# Mutating a helical minibinder against aegerolysin Aa-Pri1

Target, aegerolysin Aa-Pri1 from Pezizomycotina: MGNAQWISCLITNATGVELKINKASLSWGKFYSDPNNKNSEIPPSALEGVSIPIGGQYTFNSCGRNGTSSGTEGHVYLAVAGTQIVDIYWSVPWGSSSNIFTPTVTSGPYYANIVGTVPQDGPIGNIGCKVGAAAES

Starting binder, 75 residues: DLEPAALSPHGRAMFEALLEINPGEIPLDPEEEAKMEAVGEVMLRELPRGRREKRRRIRRVLRAIRRRRAARKAA

Predicted structure:
């Protein structure tokens, strides 16, 4: 319950420029730092400013609060040079199999692809988001 | 923020699941009770006419949440 609703999202930077997490937020649940320890809670501000260098990767983790019906729902926003380019949204509700994971490009010549399958049975679990440069014009 | 949490499919799906359990057994964190109450209030406001049984079930869950919050303040 609670902790059983979780996501570990591997962000892959294939854009050719530095990405940063410019904002992280939760409507439900918590972030945590150690993927093997859901008690390693961190605030959203601990993710803000994280740099994902060219060719690099970064994983964020979120789950519901232990012993509760919270699940996890939130956003992680990626930016290039201070401009938001991707909004990563997820929803892992307690008591429901209606998981949502939606990376959306909000600016610039980029793409954001899901790496893996969004399960509709259990938590989202491990999933990826590959961010790259859109085709040259 | 209580209003964004109440407007999303996430909170609604969880509230729907609460309708299937005994009101005295609702597994809520004190920090999330206010958010879940707001979800139920929005669901009542949006429920179409003629859904009397569902309206009754939502009210029952809301009363249980409110009762738990009141008891927590009294302690």
């Amino acid at each position: 319950m609670g902790n059983a609703q979780w996501i570990s999202c591997l962000i892959t930077n294939a854009t050719g420029v530095e990405l940063k997490i410019n904002k992280a937020s939760l409507s439900w649940g918590k972030f945590y730092s150690d993927p093997n320890n859901k008690n390693s809670e961190i605030p959203p501000s601990a993710l803000e400013g994280v740099s994902i260098p060219i060719g690099g990767q970064y994983t964020f983790n979120s789950c519901g609060r232990n012993g509760t019906s919270s699940g996890t729902e939130g956003h992680v926003y990626l930016a290039v040079a201070g401009t938001q380019i991707v909004d990563i949204y997820w929803s892992v509700p307690w008591g429901s199999s209606s998981n949502i994971f939606t990376p959306t490009v909000t600016s610039g010549p980029y793409y954001a692809n899901i790496v893996g399958t969004v399960p509709q049975d259990g938590p989202i679990g491990n999933i990826g988001c590959k961010v790259g440069a859109a085709a040259e014009s | 923020d209580l209003e964004p949490a109440a407007l999303s499919p996430h909170g609604r799906a969880m509230f729907e699941a609460l309708l299937e359990i005994n009101p005295g057994e609702i597994p809520l964190d004190p920090e999330e009770e206010a958010k879940m109450e707001a979800v139920g209030e929005v669901m009542l406001r949006e429920l179409p006419r003629g859904r009397r049984e569902k309206r009754r079930r939502i009210r029952r869950v809301l009363r249980a949440i409110r009762r738990r919050r009141a008891a927590r303040k009294a302690a």

The site on the target combines strand residues, including Ser27, Trp28, Glu73 and Ser91, with loops that carry Thr68 to Gly71 and Pro93 to Gly95. The binder meets it with three helices and their connecting loops. All structures and outcomes here are computational, predicted by a model rather than measured in an assay. Each step is made on the template, meaning the best design so far, and is compared with it.

## The rim around target Trp28 and Glu73

Step 1, p.Ser8Val + p.Glu31Asp, ranks far worse. Binder Ser8, in the loop before helix 2, hydrogen-bonds to target Glu73, while Glu31 in helix 3 has no lasting contact. Valine lacks the hydroxyl for that bond, a plausible cost, but the variant cannot be placed reliably and the two mutations cannot be separated.

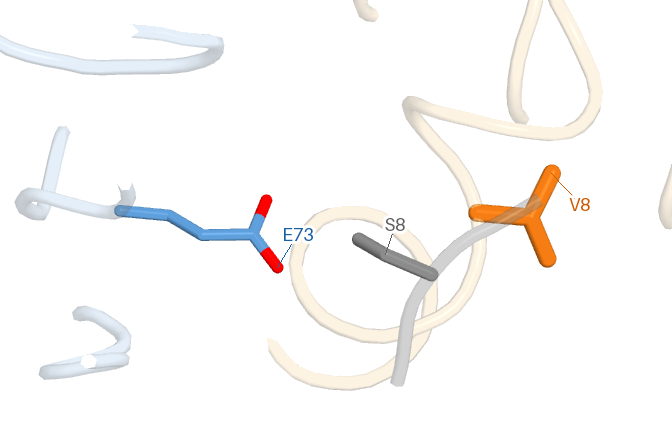
Close-up of p.Ser8Val near target Glu73, with the old side chain gray, the new one orange and target residues blue. Here and below, any dashes link polar atoms that lie close in one sampled model; a bond that most other predictions lack is treated as absent in the text.

Step 2, p.Ala5Leu + p.Lys35Arg, is strongly disfavored by the calculation. Binder Ala5 in helix 1 and Lys35 in helix 3 both rest on target Trp28, and the lysine also hydrogen-bonds to the backbone of target Ser27. Arginine keeps the charge but has a broader tip with different bonding geometry. No dependable pose emerges to show which mutation matters.

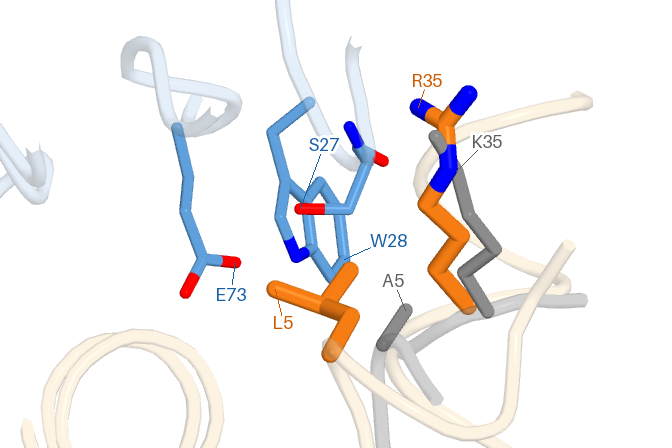
p.Ala5Leu + p.Lys35Arg laid onto the earlier pose, with target Ser27, Trp28 and Glu73.

In step 3, p.Ala17Phe, predicted affinity is lower. Binder Ala17 in helix 2 lies against target Trp94 and Gly95. A phenyl ring may not fit where a methyl group sits so close to the loop, though the variant's placement is too uncertain to confirm crowding.

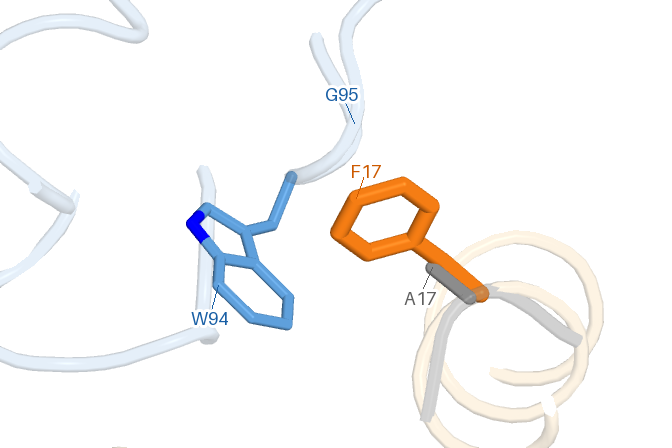
p.Ala17Phe beside target Trp94 and Gly95.

Step 4, p.Met36Gly + p.Val39Gln, gives much lower predicted affinity. In binder helix 3, Met36 packs against target Trp28 and Val39 only grazes it. Glycine removes the packing side chain and tends to loosen a helix, while glutamine adds polarity. Either could contribute, and the binding mode is left unresolved.

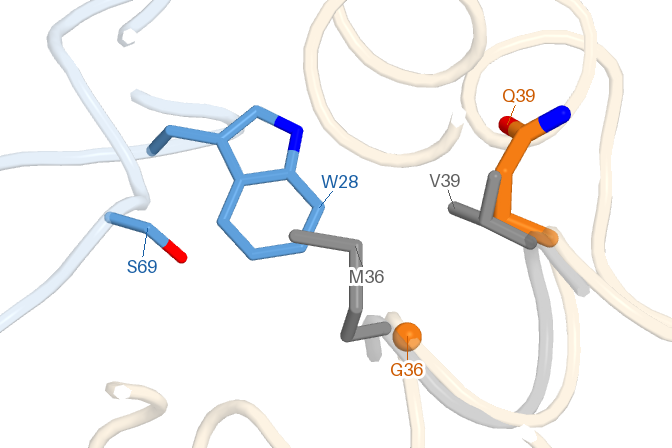
p.Met36Gly + p.Val39Gln with target Trp28 and Ser69.

The calculation strongly disfavors step 5, p.Ala5Tyr + p.Lys35Pro, which yields no trustworthy pose. Proline at binder position 35 cannot supply the lysine's bond to target Ser27 and is likely to distort helix 3. Tyrosine also brings a large ring to where a small alanine met target Trp28, so the cause stays open.

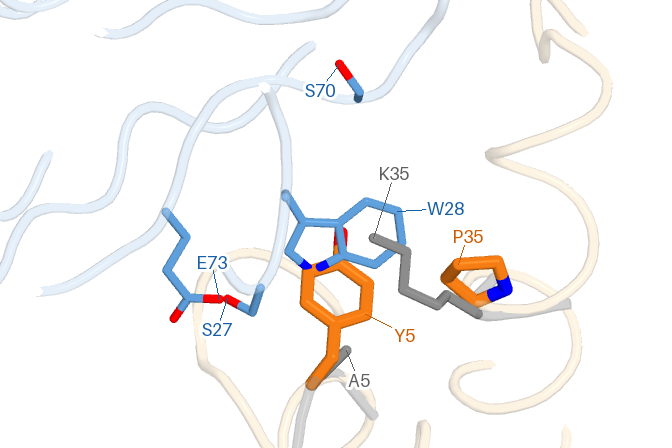
p.Ala5Tyr + p.Lys35Pro laid onto the earlier pose, with target Ser27, Trp28, Ser70 and Glu73.

Step 6, p.Glu32Arg + p.Lys35Asn, ranks far below the template. Binder Glu32 in helix 3 lies against target Trp28 and Ser70. Arginine reverses its charge, and asparagine may be too short to reach target Ser27 as Lys35 does. Both ideas are inferences, since the complex is not predicted with confidence.

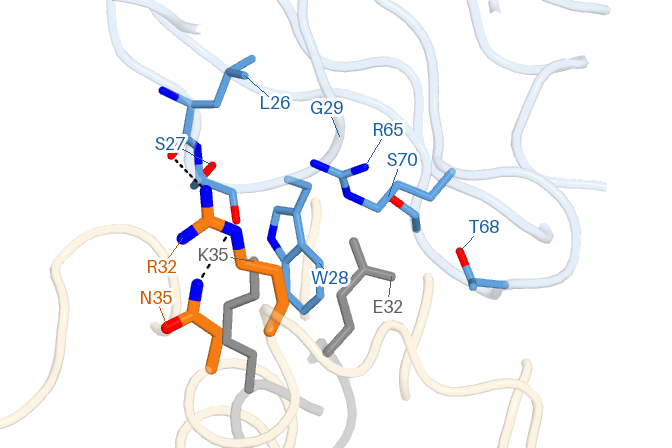
p.Glu32Arg + p.Lys35Asn, with target residues including Ser27, Trp28, Arg65 and Ser70.

## Helix 2 and the loop leading into it

For step 7, p.Met14Tyr, predicted affinity is far lower. Binder Met14 reaches from helix 2 in among target Trp28, Ser70, Pro93 and Trp94. An unbranched, flexible chain can adapt to such a space, whereas a rigid ring probably cannot. The tyrosine variant finds no settled position on the target.

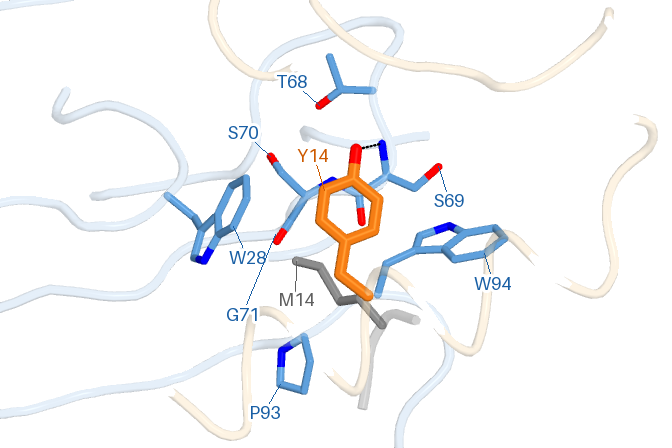
p.Met14Tyr among target residues including Trp28, Ser70, Pro93 and Trp94.

Step 8, p.Met14Glu + p.Ala17Gly, ranks worse. Binder Glu14 still packs on target Ser70 and Pro93, and it trades packing on Trp28 and Trp94 for hydrogen bonds to the backbone of Gly71 and Trp94. Binder Gly17 hardly reaches the target. Binder His10 loses its bond to the target Ser70 backbone and its contact with Gly71, and binder Leu18 leaves target Trp94. Lost packing or a partly buried charge may outweigh the new bonds.

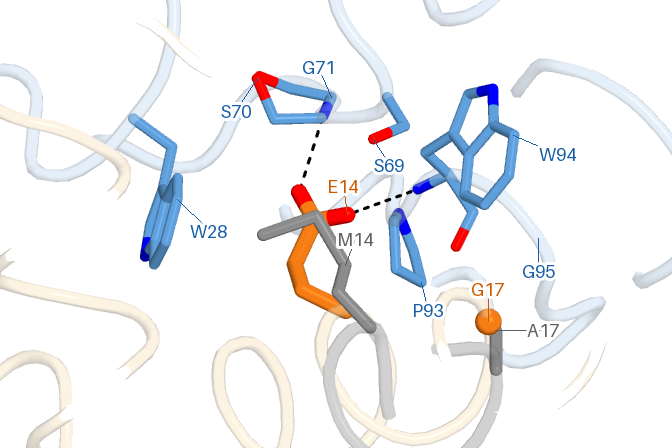
p.Met14Glu + p.Ala17Gly, with target residues including Gly71, Pro93, Trp94 and Gly95.

Step 9, p.Gly11Ala, is disfavored. Binder Gly11 in helix 2 only brushes target Trp28, and alanine packs against it. The added contact does not explain the decline; possibly the helix needs to approach the indole more closely than a methyl group allows.

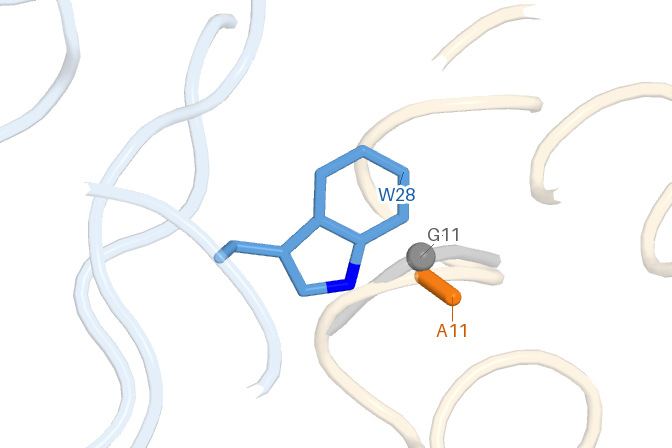
p.Gly11Ala next to target Trp28.

With step 10, p.Ser8Tyr + p.Glu31Lys, predicted affinity is lower and the pose becomes uncertain. Tyrosine has a hydroxyl, but holds it much farther out than binder Ser8 does when bonding to target Glu73. As in step 1, binder Glu31 changes too, so its lack of steady contact does not prove that the serine is responsible.

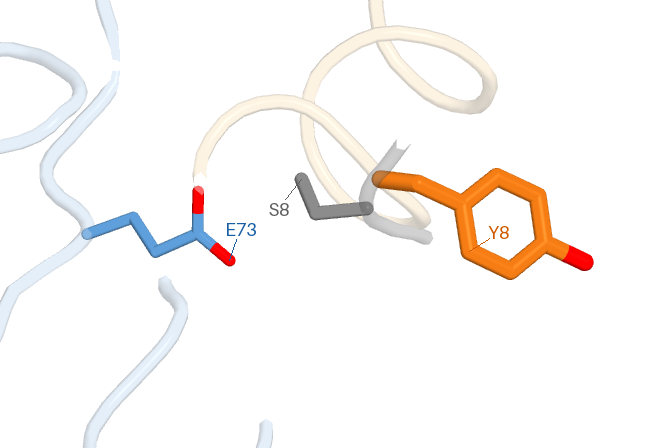
p.Ser8Tyr near target Glu73.

Step 11, p.Ala13Tyr, ranks below the template. Binder Ala13 in helix 2 touches target Pro93, and tyrosine keeps that contact while extending to target Ser96 and Ser98. The contacts leave this result unexplained, but they show that covering more surface need not improve a prediction.

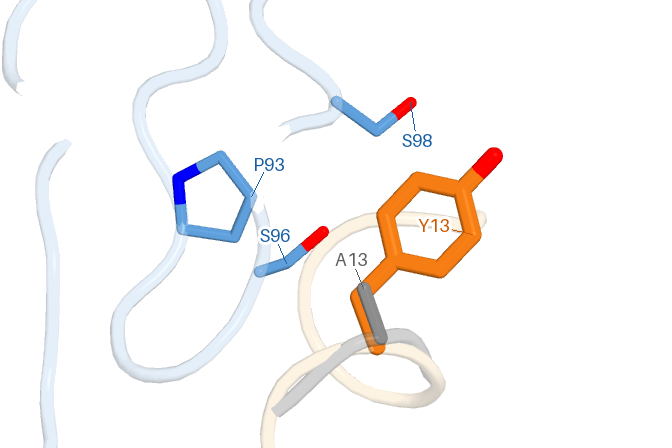
p.Ala13Tyr with target Pro93, Ser96 and Ser98.

## The loop facing target Ser69 and the start of helix 3

Step 12, p.Pro27Lys, ranks far better and becomes the template. Binder position 27, in the loop between helices 2 and 3, hydrogen-bonds through its backbone to target Ser69. Lysine preserves this bonding and the packing on target Met1, but gives up proline's contact with target Trp94. Binder His10 loses its bond to the target Ser70 backbone, and binder Glu32 now hydrogen-bonds to Ser70 instead of packing on it. These shifts do not clearly account for the gain, though releasing proline's backbone constraint may let the loop settle better.

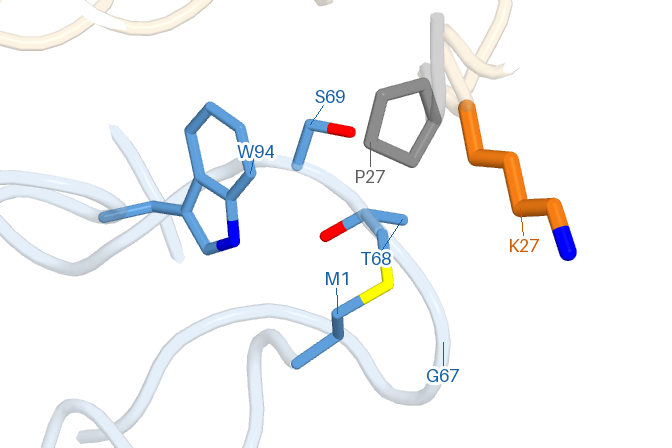
p.Pro27Lys with target Met1, Gly67, Thr68, Ser69 and Trp94.

Step 13, p.Lys27Gly, is disfavored relative to the new template. The backbone bonding to target Ser69 survives, but the packing on target Met1 disappears. Removing proline is therefore unlikely to be the whole explanation for step 12. A side chain here may help by covering Met1 or by keeping the loop from becoming too mobile.

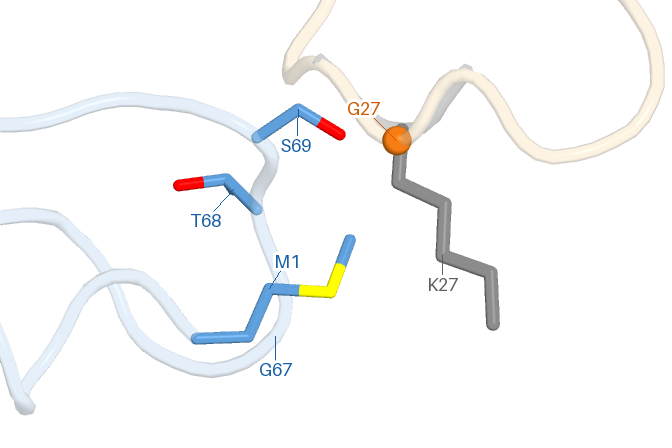
p.Lys27Gly with target Met1, Gly67, Thr68 and Ser69.

Predicted affinity is much lower for step 14, p.Glu25Pro + p.Glu32Arg, and no reliable pose is found. Binder Glu25 in the loop has only a glancing contact with target Ser69, while binder Glu32 packs on target Trp28 and bonds to Ser70. Arginine may fit poorly there, as suspected in step 6, but proline could also reshape the loop.

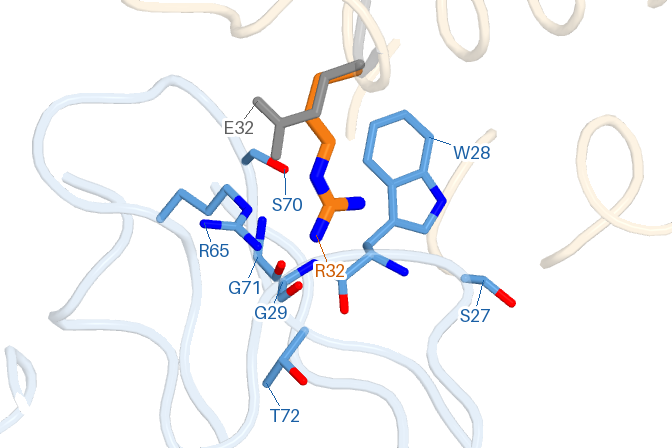
p.Glu32Arg laid onto the earlier pose, with target residues including Trp28, Arg65 and Ser70.

## The helices between target Trp28 and Trp94

Step 15, p.Ala5Ile + p.Met14Gln, is strongly favored by the calculation, and both mutations join Lys27 in the template. Binder Ala5 has no steady contact in the preceding template, whereas Ile5 packs on target Ser27 and Trp28. Binder Gln14 gives up methionine's contact with target Trp28, retains Ser70, Pro93 and Trp94, and hydrogen-bonds to the backbone of Gly71 and Trp94. Elsewhere, binder Leu28 meets target Ser69, binder Glu32 meets target Thr68, and binder His10 leaves target Gly71.

Glutamine reaches the same backbone partners as glutamate in step 8, but carries no charge and keeps the Trp94 packing, which may suit this space better. Neither mutation is tested alone, so the credit belongs to the pair. The result also shows that position 5 can accept a larger side chain, at least in this setting.

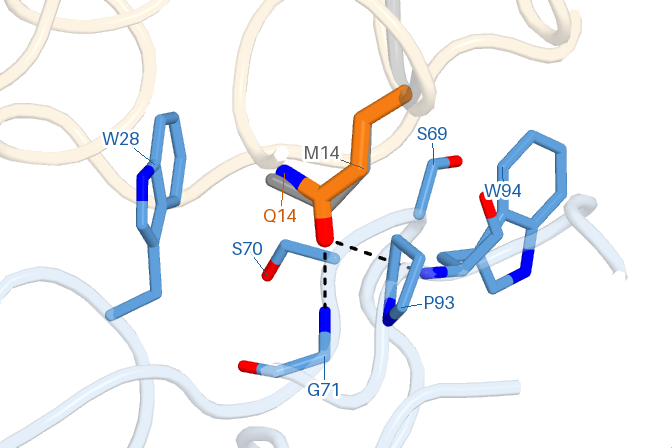
p.Met14Gln among target residues including Ser70, Gly71, Pro93 and Trp94.

Step 16, p.Glu32Gln, leaves predicted affinity essentially unchanged and is not carried forward. Binder Gln32 keeps the packing on target Trp28 and Thr68, adds packing on Ser70, and moves its hydrogen bond from Ser70 to Thr68. The negative charge appears dispensable when a polar group of similar reach remains.

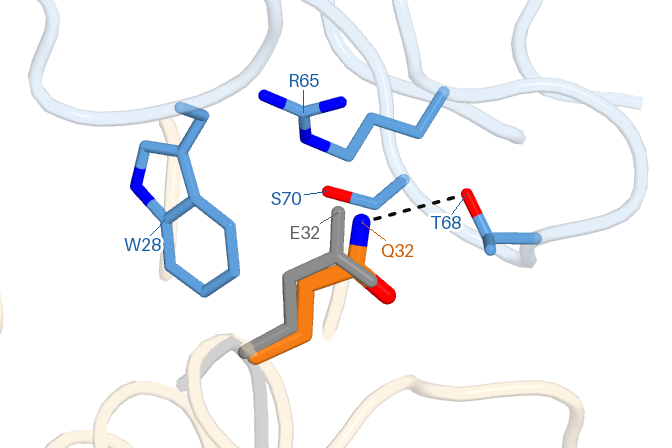
p.Glu32Gln with target Trp28, Arg65, Thr68 and Ser70.

Step 17, p.Gly11Glu, ranks far worse. Binder Glu11 packs on target Trp28, while binder Ile5 loses both Ser27 and Trp28 on the target. Binder His10 exchanges target Val92 for Gly71, and binder Pro9 picks up target Ile100. Together with step 9, this suggests that a side chain at position 11 interferes with close seating, and a long, charged one more so.

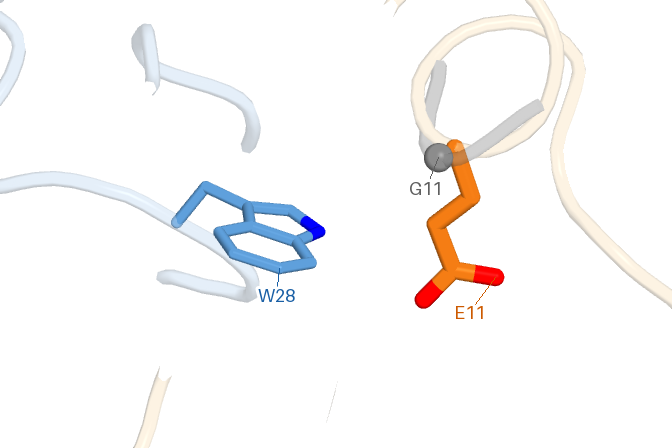
p.Gly11Glu against target Trp28.

The calculation disfavors step 18, p.Leu18Met + p.Met36Gln. Binder Leu18 in helix 2 packs on target Trp94, but methionine only skims Trp94 and Ser69. Binder Gln36 likewise keeps just a faint contact with target Trp28. Binder Ile5 loses target Ser27, while binder His10 regains target Gly71. Thinner packing on both tryptophans is a likely cause, with each mutation's share unknown.

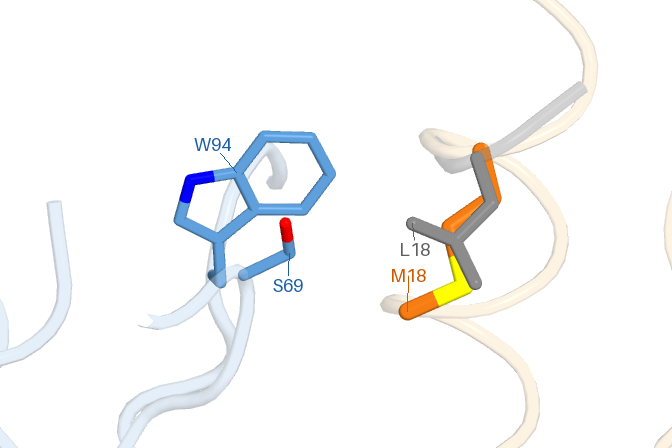
p.Leu18Met near target Ser69 and Trp94.

In step 19, p.Glu32Leu, predicted affinity is far lower, and the binder has no convincing placement. Leucine could in principle pack on target Trp28, but it cannot hydrogen-bond to target Ser70 or Thr68. Since glutamine is tolerated, the loss of polarity or the branched shape is a likelier cause than the loss of charge.

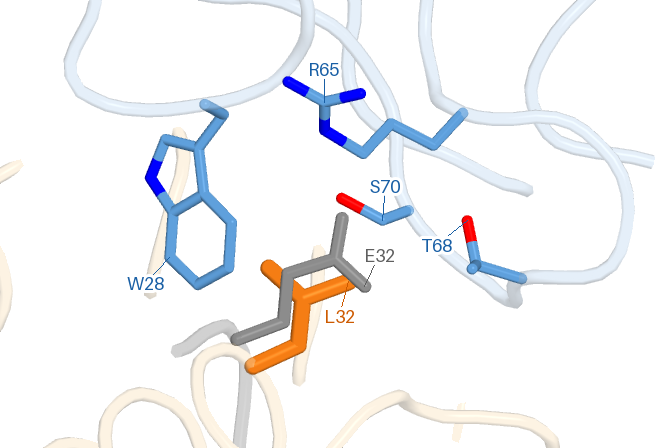
p.Glu32Leu with target Trp28, Arg65, Thr68 and Ser70.

## The interface as a whole

The best design is the template from step 15, carrying p.Ala5Ile + p.Met14Gln + p.Pro27Lys. It ranks far better than the start, and its interface is predicted with confidence.

Final binder: DLEPIALSPHGRAQFEALLEINPGEIKLDPEEEAKMEAVGEVMLRELPRGRREKRRRIRRVLRAIRRRRAARKAA

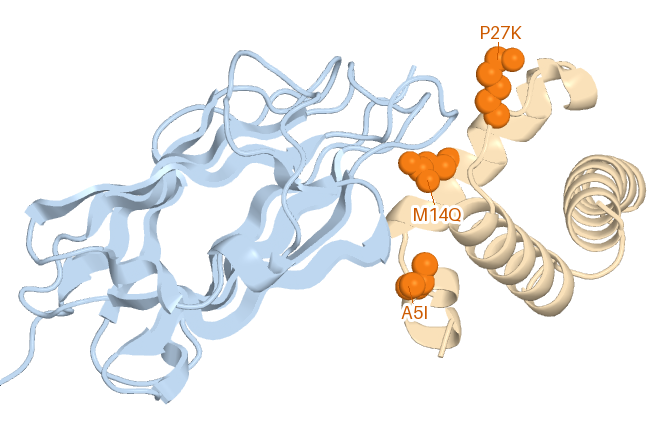
The whole final complex, with the target pale blue, the binder pale orange and side chains that differ from the start as orange spheres.

The predictions favor a binder that packs closely on both target tryptophans. Binder Ile5, His10, Glu32, Lys35 and Met36 surround Trp28, while Gln14, Ala17, Leu18 and Ile21 meet Trp94. Nonpolar side chains appear to suit positions 5, 18 and 36, although the evidence comes from paired mutations. Small residues are preferred where helix 2 nears the target: glycine at 11 and alanine at 13 and 17.

Around this packing, the predictions favor polar groups of suitable reach. The best design has neutral glutamine at 14, bonding to the target's loop backbone, and either glutamate or glutamine serves at 32. At 27, lysine is preferred to proline or glycine, with its backbone bonded to target Ser69. Binder Ser8 bonds to target Glu73 and binder Lys35 to target Ser27, and both seem worth keeping, though neither is changed alone. Binder His10, which bonds to target Ser91 and packs on Thr72, Glu73, Val92 and Pro93, looks central but is never mutated.

The calculation argues against aromatic rings at binder positions 13, 14 and 17, added side chains at 11, and leucine at 32. Arginine at 32 is also suspect, as are glycine and proline within helix 3, though these appear only in pairs.